User: An arginine on a strand, near a glutamate-rich helix, marks this site on a GTP-binding protein from unclassified Cryomorphaceae.

The target, possibly a single domain: MKNIPDNVVFDEYELKYDAFKKPYPTSLSSPNFEKPTIRKISTSAITILKTKFKEINNEYEELLANVKYNELVYNAKYNFKPIPGQRYYLYRKENYNFLSIIKPHEWNQEFIGSFTLMSNDLWQKNS

The starting nanobody: QVQLVESGGGLVQAGGSLRLSCAASGRKSFDYSVGWFRQAPGKEREIVGAINNVANSTYYADSVRGRVTISRDYAQNTVYLQMNSLKPEDTAVYYCAARTRPKVRPYLEEDDVDYWGQGTQVTVSS

Predicted complex (target, then binder):
């Protein structure tokens, strides 16, 4: 699921903007009488808008990743109470995941990622 | 910091199979996404497929869908690309690539790649 919906306005605007920016020699989209003075969006303005869209999309994807991480850690098995500020390591098994203090290089378990419990009860993925 | 080393390339007849390997050093496991790109002479580099470790999901390009499989061996810290039913148009240099930025999508954008391997040549003869 994590894809941006097809109806994201900037993407649709960019596609429609490209068609809108290309005057067709055989027809005009608005034949009313006075064609409005439509200025082309400058290349620099388009670049700025595309950059902003990319930034928002990256933030959205990071949020989705954080949601997934918290789902994985909160559903994981462990027999201890995590201490805020301490780093823990999440591992995958066939039918469940588990959390441990054992680092991934100290044994042969399928590593998913390392996490620190924050004071607001969110698990933060460590780099 | 992290080195990705591809191996397993070579010459293979059309219809044949080949298994590429991407071994990582400097990091014991891939915590994010790992994928394969390829670049044929005179063409732009393109994604072949990728796996997202966290979501445990895969992406394959349409041009290879159904013919390739990406798998992992965590004990060897290695990712594999199994290619079957190879065609002459699969001839290219294949690159292993890794993204450490946290995203759940298996698709691996070239701009997001943090580490590249040096590439391994695959040549499919007719």

What kind of evidence is there?

Model: All structures and binding outcomes here are computed, not measured. Numbering is sequential along each chain, and each trial alters the nanobody and is compared with the running best.

User: In CDR1, Tyr32 has no steady target contact. What does p.Tyr32Val do?

Model: It is expected to help, and carries forward. Val32 only grazes target Tyr69 and Lys125, but binder Asn56 gains a hydrogen bond to target Arg92. Shedding bulk may let neighbouring loops settle.

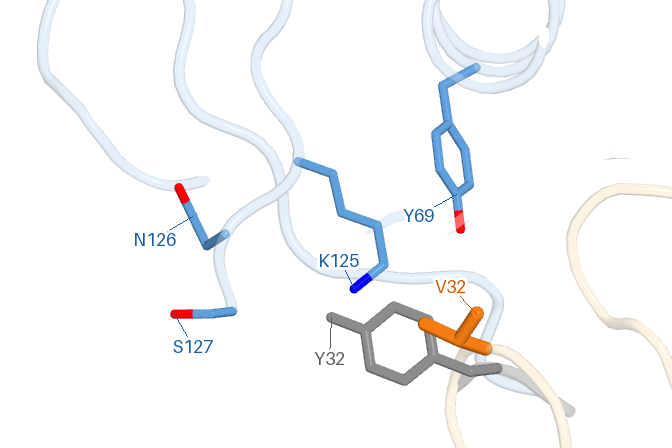
The p.Tyr32Val site near target Tyr69 and Lys125, with the old side chain gray, the new orange and target residues blue. In every panel, a dashed line is a polar contact in that particular model; only those that persist from model to model count as bonds in the text.

User: CDR3's Arg101 forms a salt bridge with target Glu62. And p.Arg101Glu?

Model: This is expected to hurt badly, leaving no reliable pose. Two facing carboxylates probably repel.

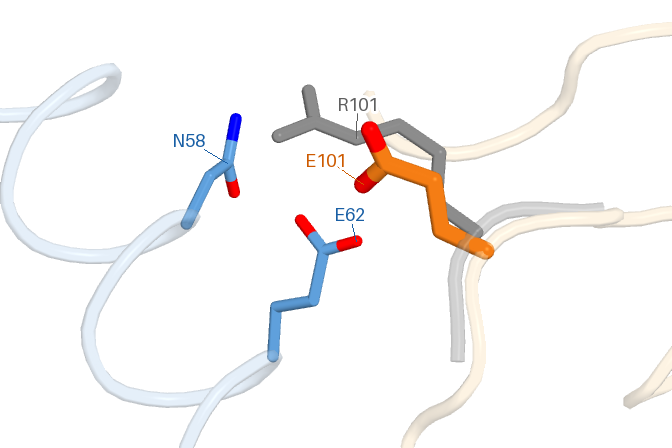
The p.Arg101Glu variant overlaid on the earlier pose, beside target Asn58 and Glu62.

User: What about p.Arg27Pro/p.Asp31Ser in CDR1? Arg27 rests on target His105; Asp31 touches target Phe111 and pairs with Lys125.

Model: The pair is expected to hurt. Neither replacement holds a contact, the binder shifts, and its Arg101 loses its salt bridge. CDR1 may steady the pose, though the two effects cannot be separated.

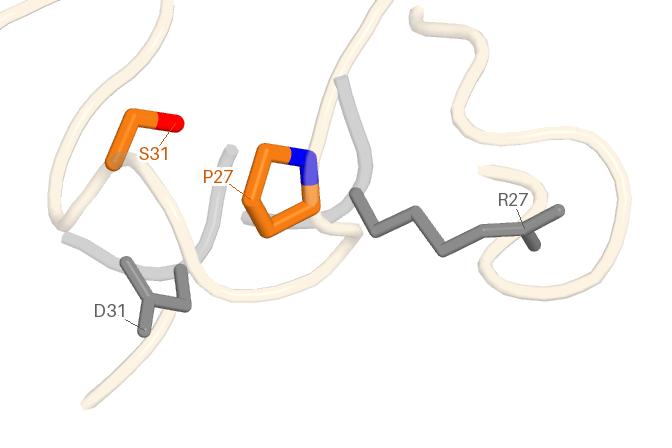
The p.Arg27Pro/p.Asp31Ser sites, with the old binder overlaid on the new pose and no target residue close enough to draw.

User: CDR3's Lys103 hydrogen-bonds to target Asn58 and lies against Glu61. How does p.Lys103Glu fare?

Model: It is expected to hurt severely, and no dependable pose emerges. The acidic helix likely rejects another negative charge.

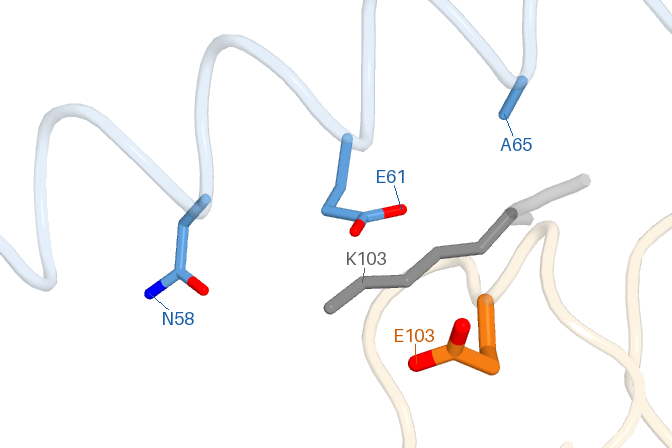
The p.Lys103Glu site with target Asn58, Glu61 and Ala65.

User: Arg101 and Arg105 bridge to target Glu62 and Glu61, respectively. What of p.Arg101Lys/p.Arg105Ile?

Model: Together they are expected to hurt greatly, with the pose uncertain. Lysine keeps the charge with less reach, while isoleucine cannot form a salt bridge; either could matter.

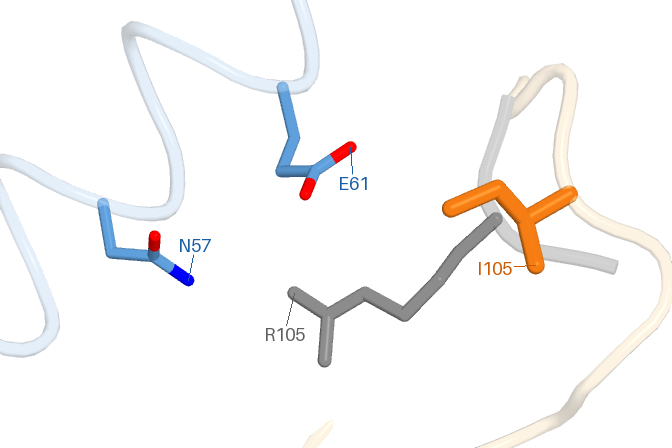
The p.Arg105Ile substitution overlaid on the earlier pose, near target Asn57 and Glu61.

User: And p.Asp31Thr/p.Arg105Leu, replacing the partners of target Lys125 and Glu61?

Model: Again, the substitutions are expected to hurt badly. No trustworthy pose remains, plausibly because two charge pairs disappear at once.

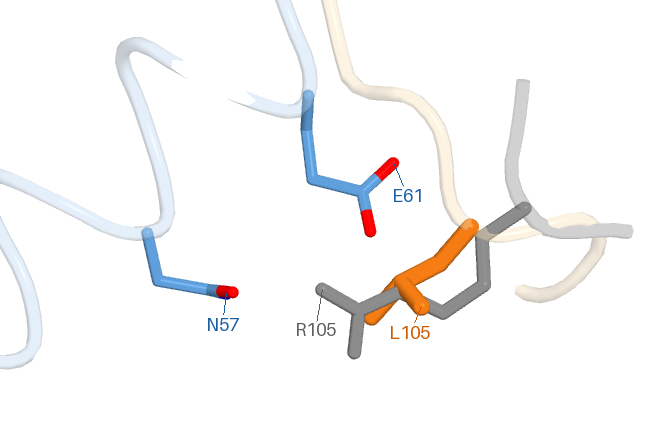
The p.Arg105Leu substitution overlaid on the earlier pose, near target Asn57 and Glu61.

User: CDR2's Asn56 packs against and hydrogen-bonds to target Arg92. What about p.Asn56Gln/p.Arg105His, which also changes Glu61's partner?

Model: This combination is expected to hurt. Gln56 keeps the bond and reaches target Ile112, but binder Asn53 loses its backbone bond to Arg92. His105 of the binder, short and mostly neutral, only brushes Glu61. Losing that bridge may contribute, though position 105 never changes alone.

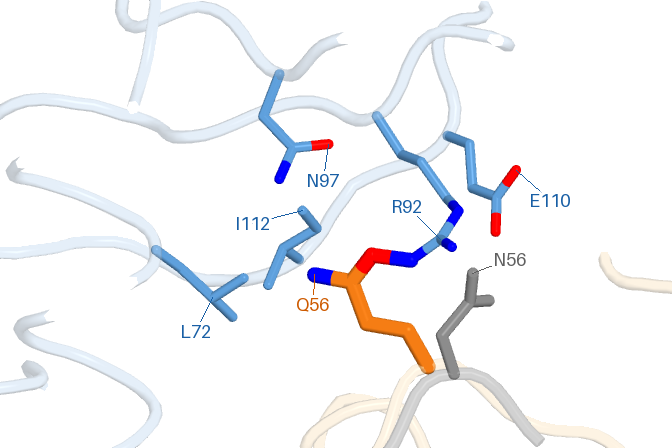
The p.Asn56Gln site among target Leu72, Arg92, Asn97, Glu110 and Ile112.

User: Asp111 in CDR3 pairs with target Lys54. What follows from p.Asp111Ser?

Model: It is expected to hurt. Serine hardly reaches the lysine, and binder Asn56 loses its hydrogen bond. The negative charge probably secures this edge.

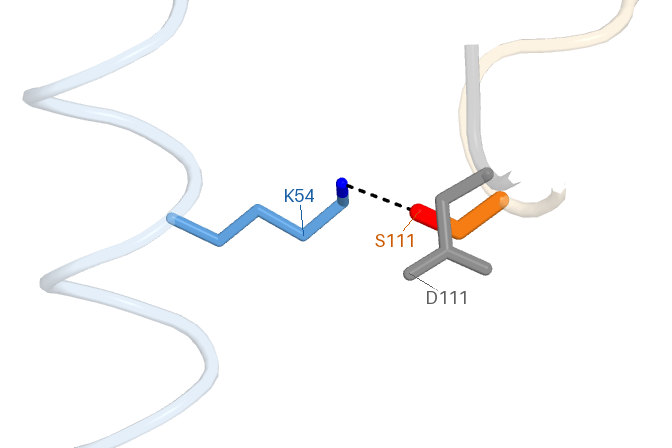
The p.Asp111Ser site beside target Lys54.

User: Arg27 touches target His105, and CDR3's Val104 sits on target Leu64 and Ala65. How about p.Arg27Gly/p.Val104Pro?

Model: These are expected to hurt, and the pose becomes unreliable. Glycine removes a side chain and proline constrains the backbone, so either might unsettle its loop.

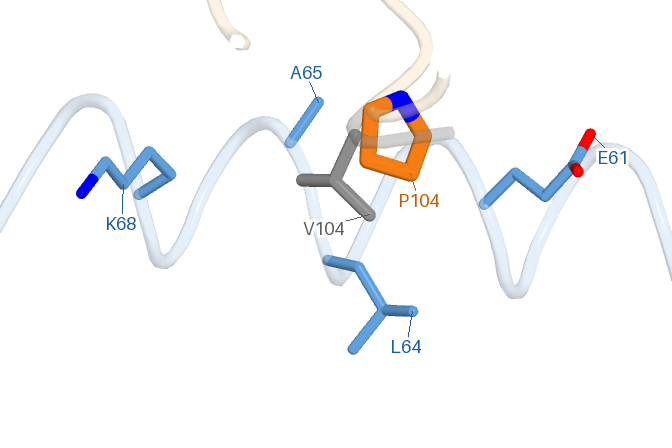
The p.Val104Pro site with target Glu61, Leu64, Ala65 and Lys68.

User: CDR2's Asn52 makes no lasting contact. What does p.Asn52Trp bring?

Model: It is expected to help, giving a new running best. Tryptophan covers target Ala65, Lys68 and Tyr69, probably burying exposed helix surface. The pose shifts, and binder Val54 and Arg99 gain hydrogen bonds to target Arg92 and Asn58, respectively.

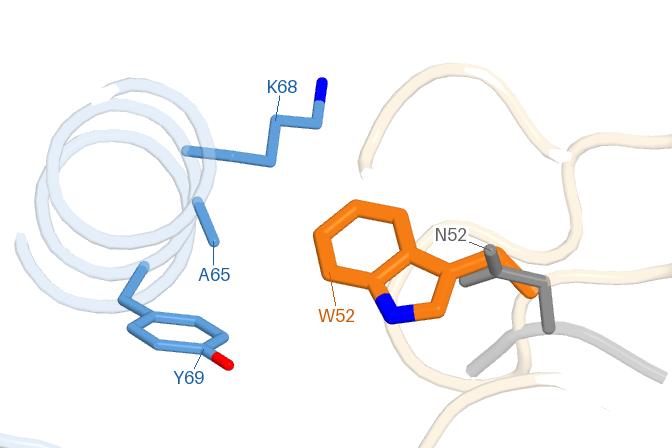
The p.Asn52Trp site against target Ala65, Lys68 and Tyr69.

User: Val32 now has no steady partner. And p.Val32Glu?

Model: The substitution is expected to hurt. Glu32 hydrogen-bonds to target Tyr69 and bridges to Lys125, but binder Asn56 and Arg99 lose their hydrogen bonds. Those losses may outweigh the gains.

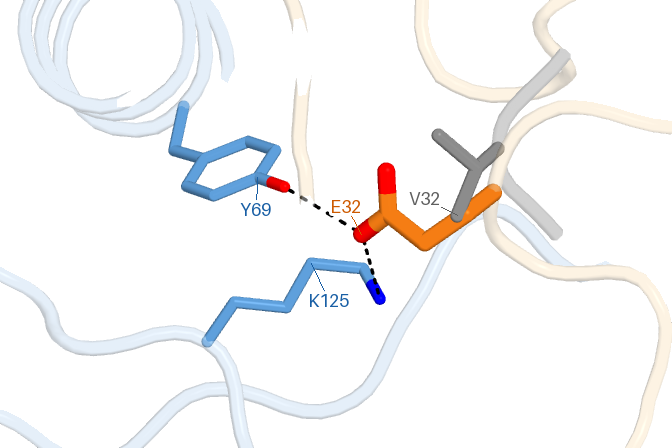
The p.Val32Glu site with target Tyr69 and Lys125.

User: What about p.Val32Glu/p.Asn53Trp? In CDR2, Asn53 bonds through its backbone to target Arg92.

Model: This pair is expected to help greatly and becomes the running best. Glu32 makes the same contacts, and Trp53 keeps the backbone bond. In the framework, Arg72 moves away from target Arg92's like charge and bonds to Phe111's backbone, while Tyr74 settles on target Pro104 and His105.

Adding Trp53 thus reverses the outcome of Glu32 alone, perhaps by reseating the framework, since its own contacts explain little. Trp53 without Glu32 is untested.

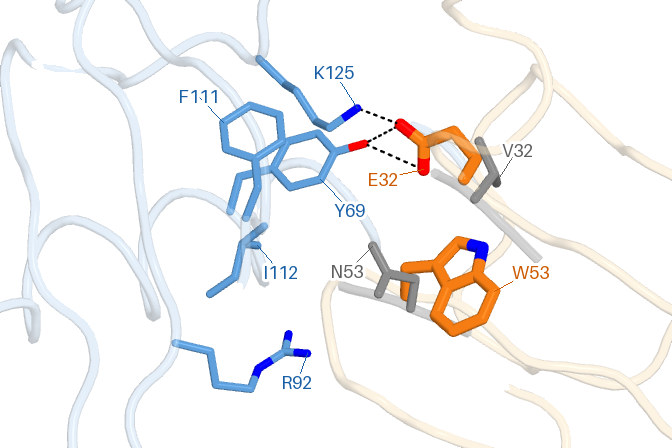
The p.Val32Glu/p.Asn53Trp sites with target Tyr69, Arg92, Phe111, Ile112 and Lys125.

User: CDR3's Asp112 lacks a steady contact. What does p.Asp112Glu do?

Model: It is expected to make little difference and is not kept. Glutamate merely skims target Asn57, so this position seems peripheral.

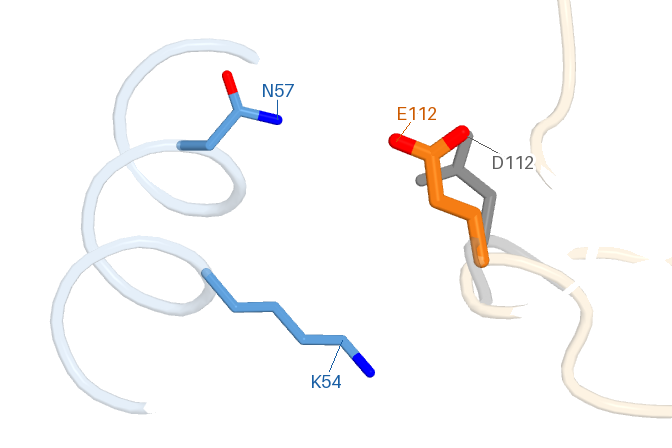
The p.Asp112Glu site near target Lys54 and Asn57.

User: Pro102 in CDR3 rests on target Glu62 and Ala65. And p.Pro102Ala?

Model: No real change is expected, and proline stays. Alanine touches the helix only lightly, suggesting that the ring's packing adds little.

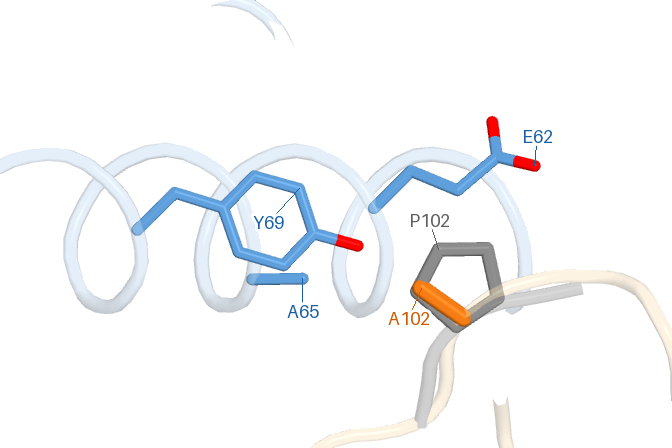
The p.Pro102Ala site with target Glu62, Ala65 and Tyr69.

User: Val104 packs on target Leu64 and Ala65, and its backbone bonds to Glu61. How does p.Val104Glu fare?

Model: It is expected to hurt. The packing persists, but the backbone bond goes, as do the hydrogen bonds from binder Asn56 and Arg99. A carboxylate probably suits this nonpolar patch beside Glu61 poorly.

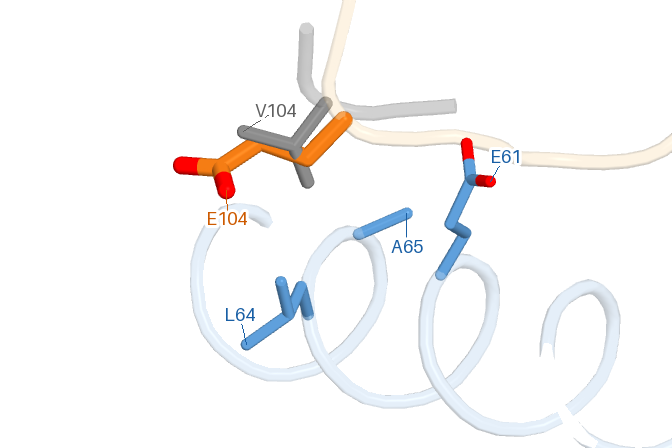
The p.Val104Glu site with target Glu61, Leu64 and Ala65.

User: Which design is best overall?

Model: The one carrying p.Tyr32Glu/p.Asn52Trp/p.Asn53Trp, predicted to be far better than the start, with a confidently modelled interface.

Its sequence: QVQLVESGGGLVQAGGSLRLSCAASGRKSFDESVGWFRQAPGKEREIVGAIWWVANSTYYADSVRGRVTISRDYAQNTVYLQMNSLKPEDTAVYYCAARTRPKVRPYLEEDDVDYWGQGTQVTVSS

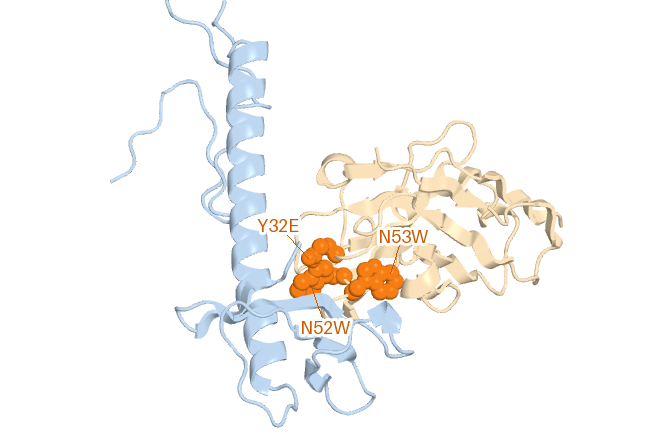
The final complex, with target pale blue, binder pale orange and side chains differing from the start as orange spheres.

User: So what does this target want?

Model: The predictions favor a basic CDR3 against the acidic helix: Arg101 for target Glu55 and Glu62, and Lys103 for Glu61. Arg105 looks worth keeping, although the evidence comes from paired substitutions and it has no steady final contact. Binder Asp111 suits target Lys54, and nonpolar Val104 suits Leu64 and Ala65.

In CDR2, they favor Trp52 over target Ala65, Lys68 and Tyr69, with the backbone at 53 and 54, plus Asn56, holding target Arg92. Glu32 is favored only alongside Trp53, where framework Arg72 and Tyr74 grip around target Phe111.

Binder positions 102 and 112 tolerate the modest changes tried. The predictions argue against acids at 101, 103 or 104, against losing the charge at 111, and against replacing Arg27 and Asp31 together with short, neutral residues.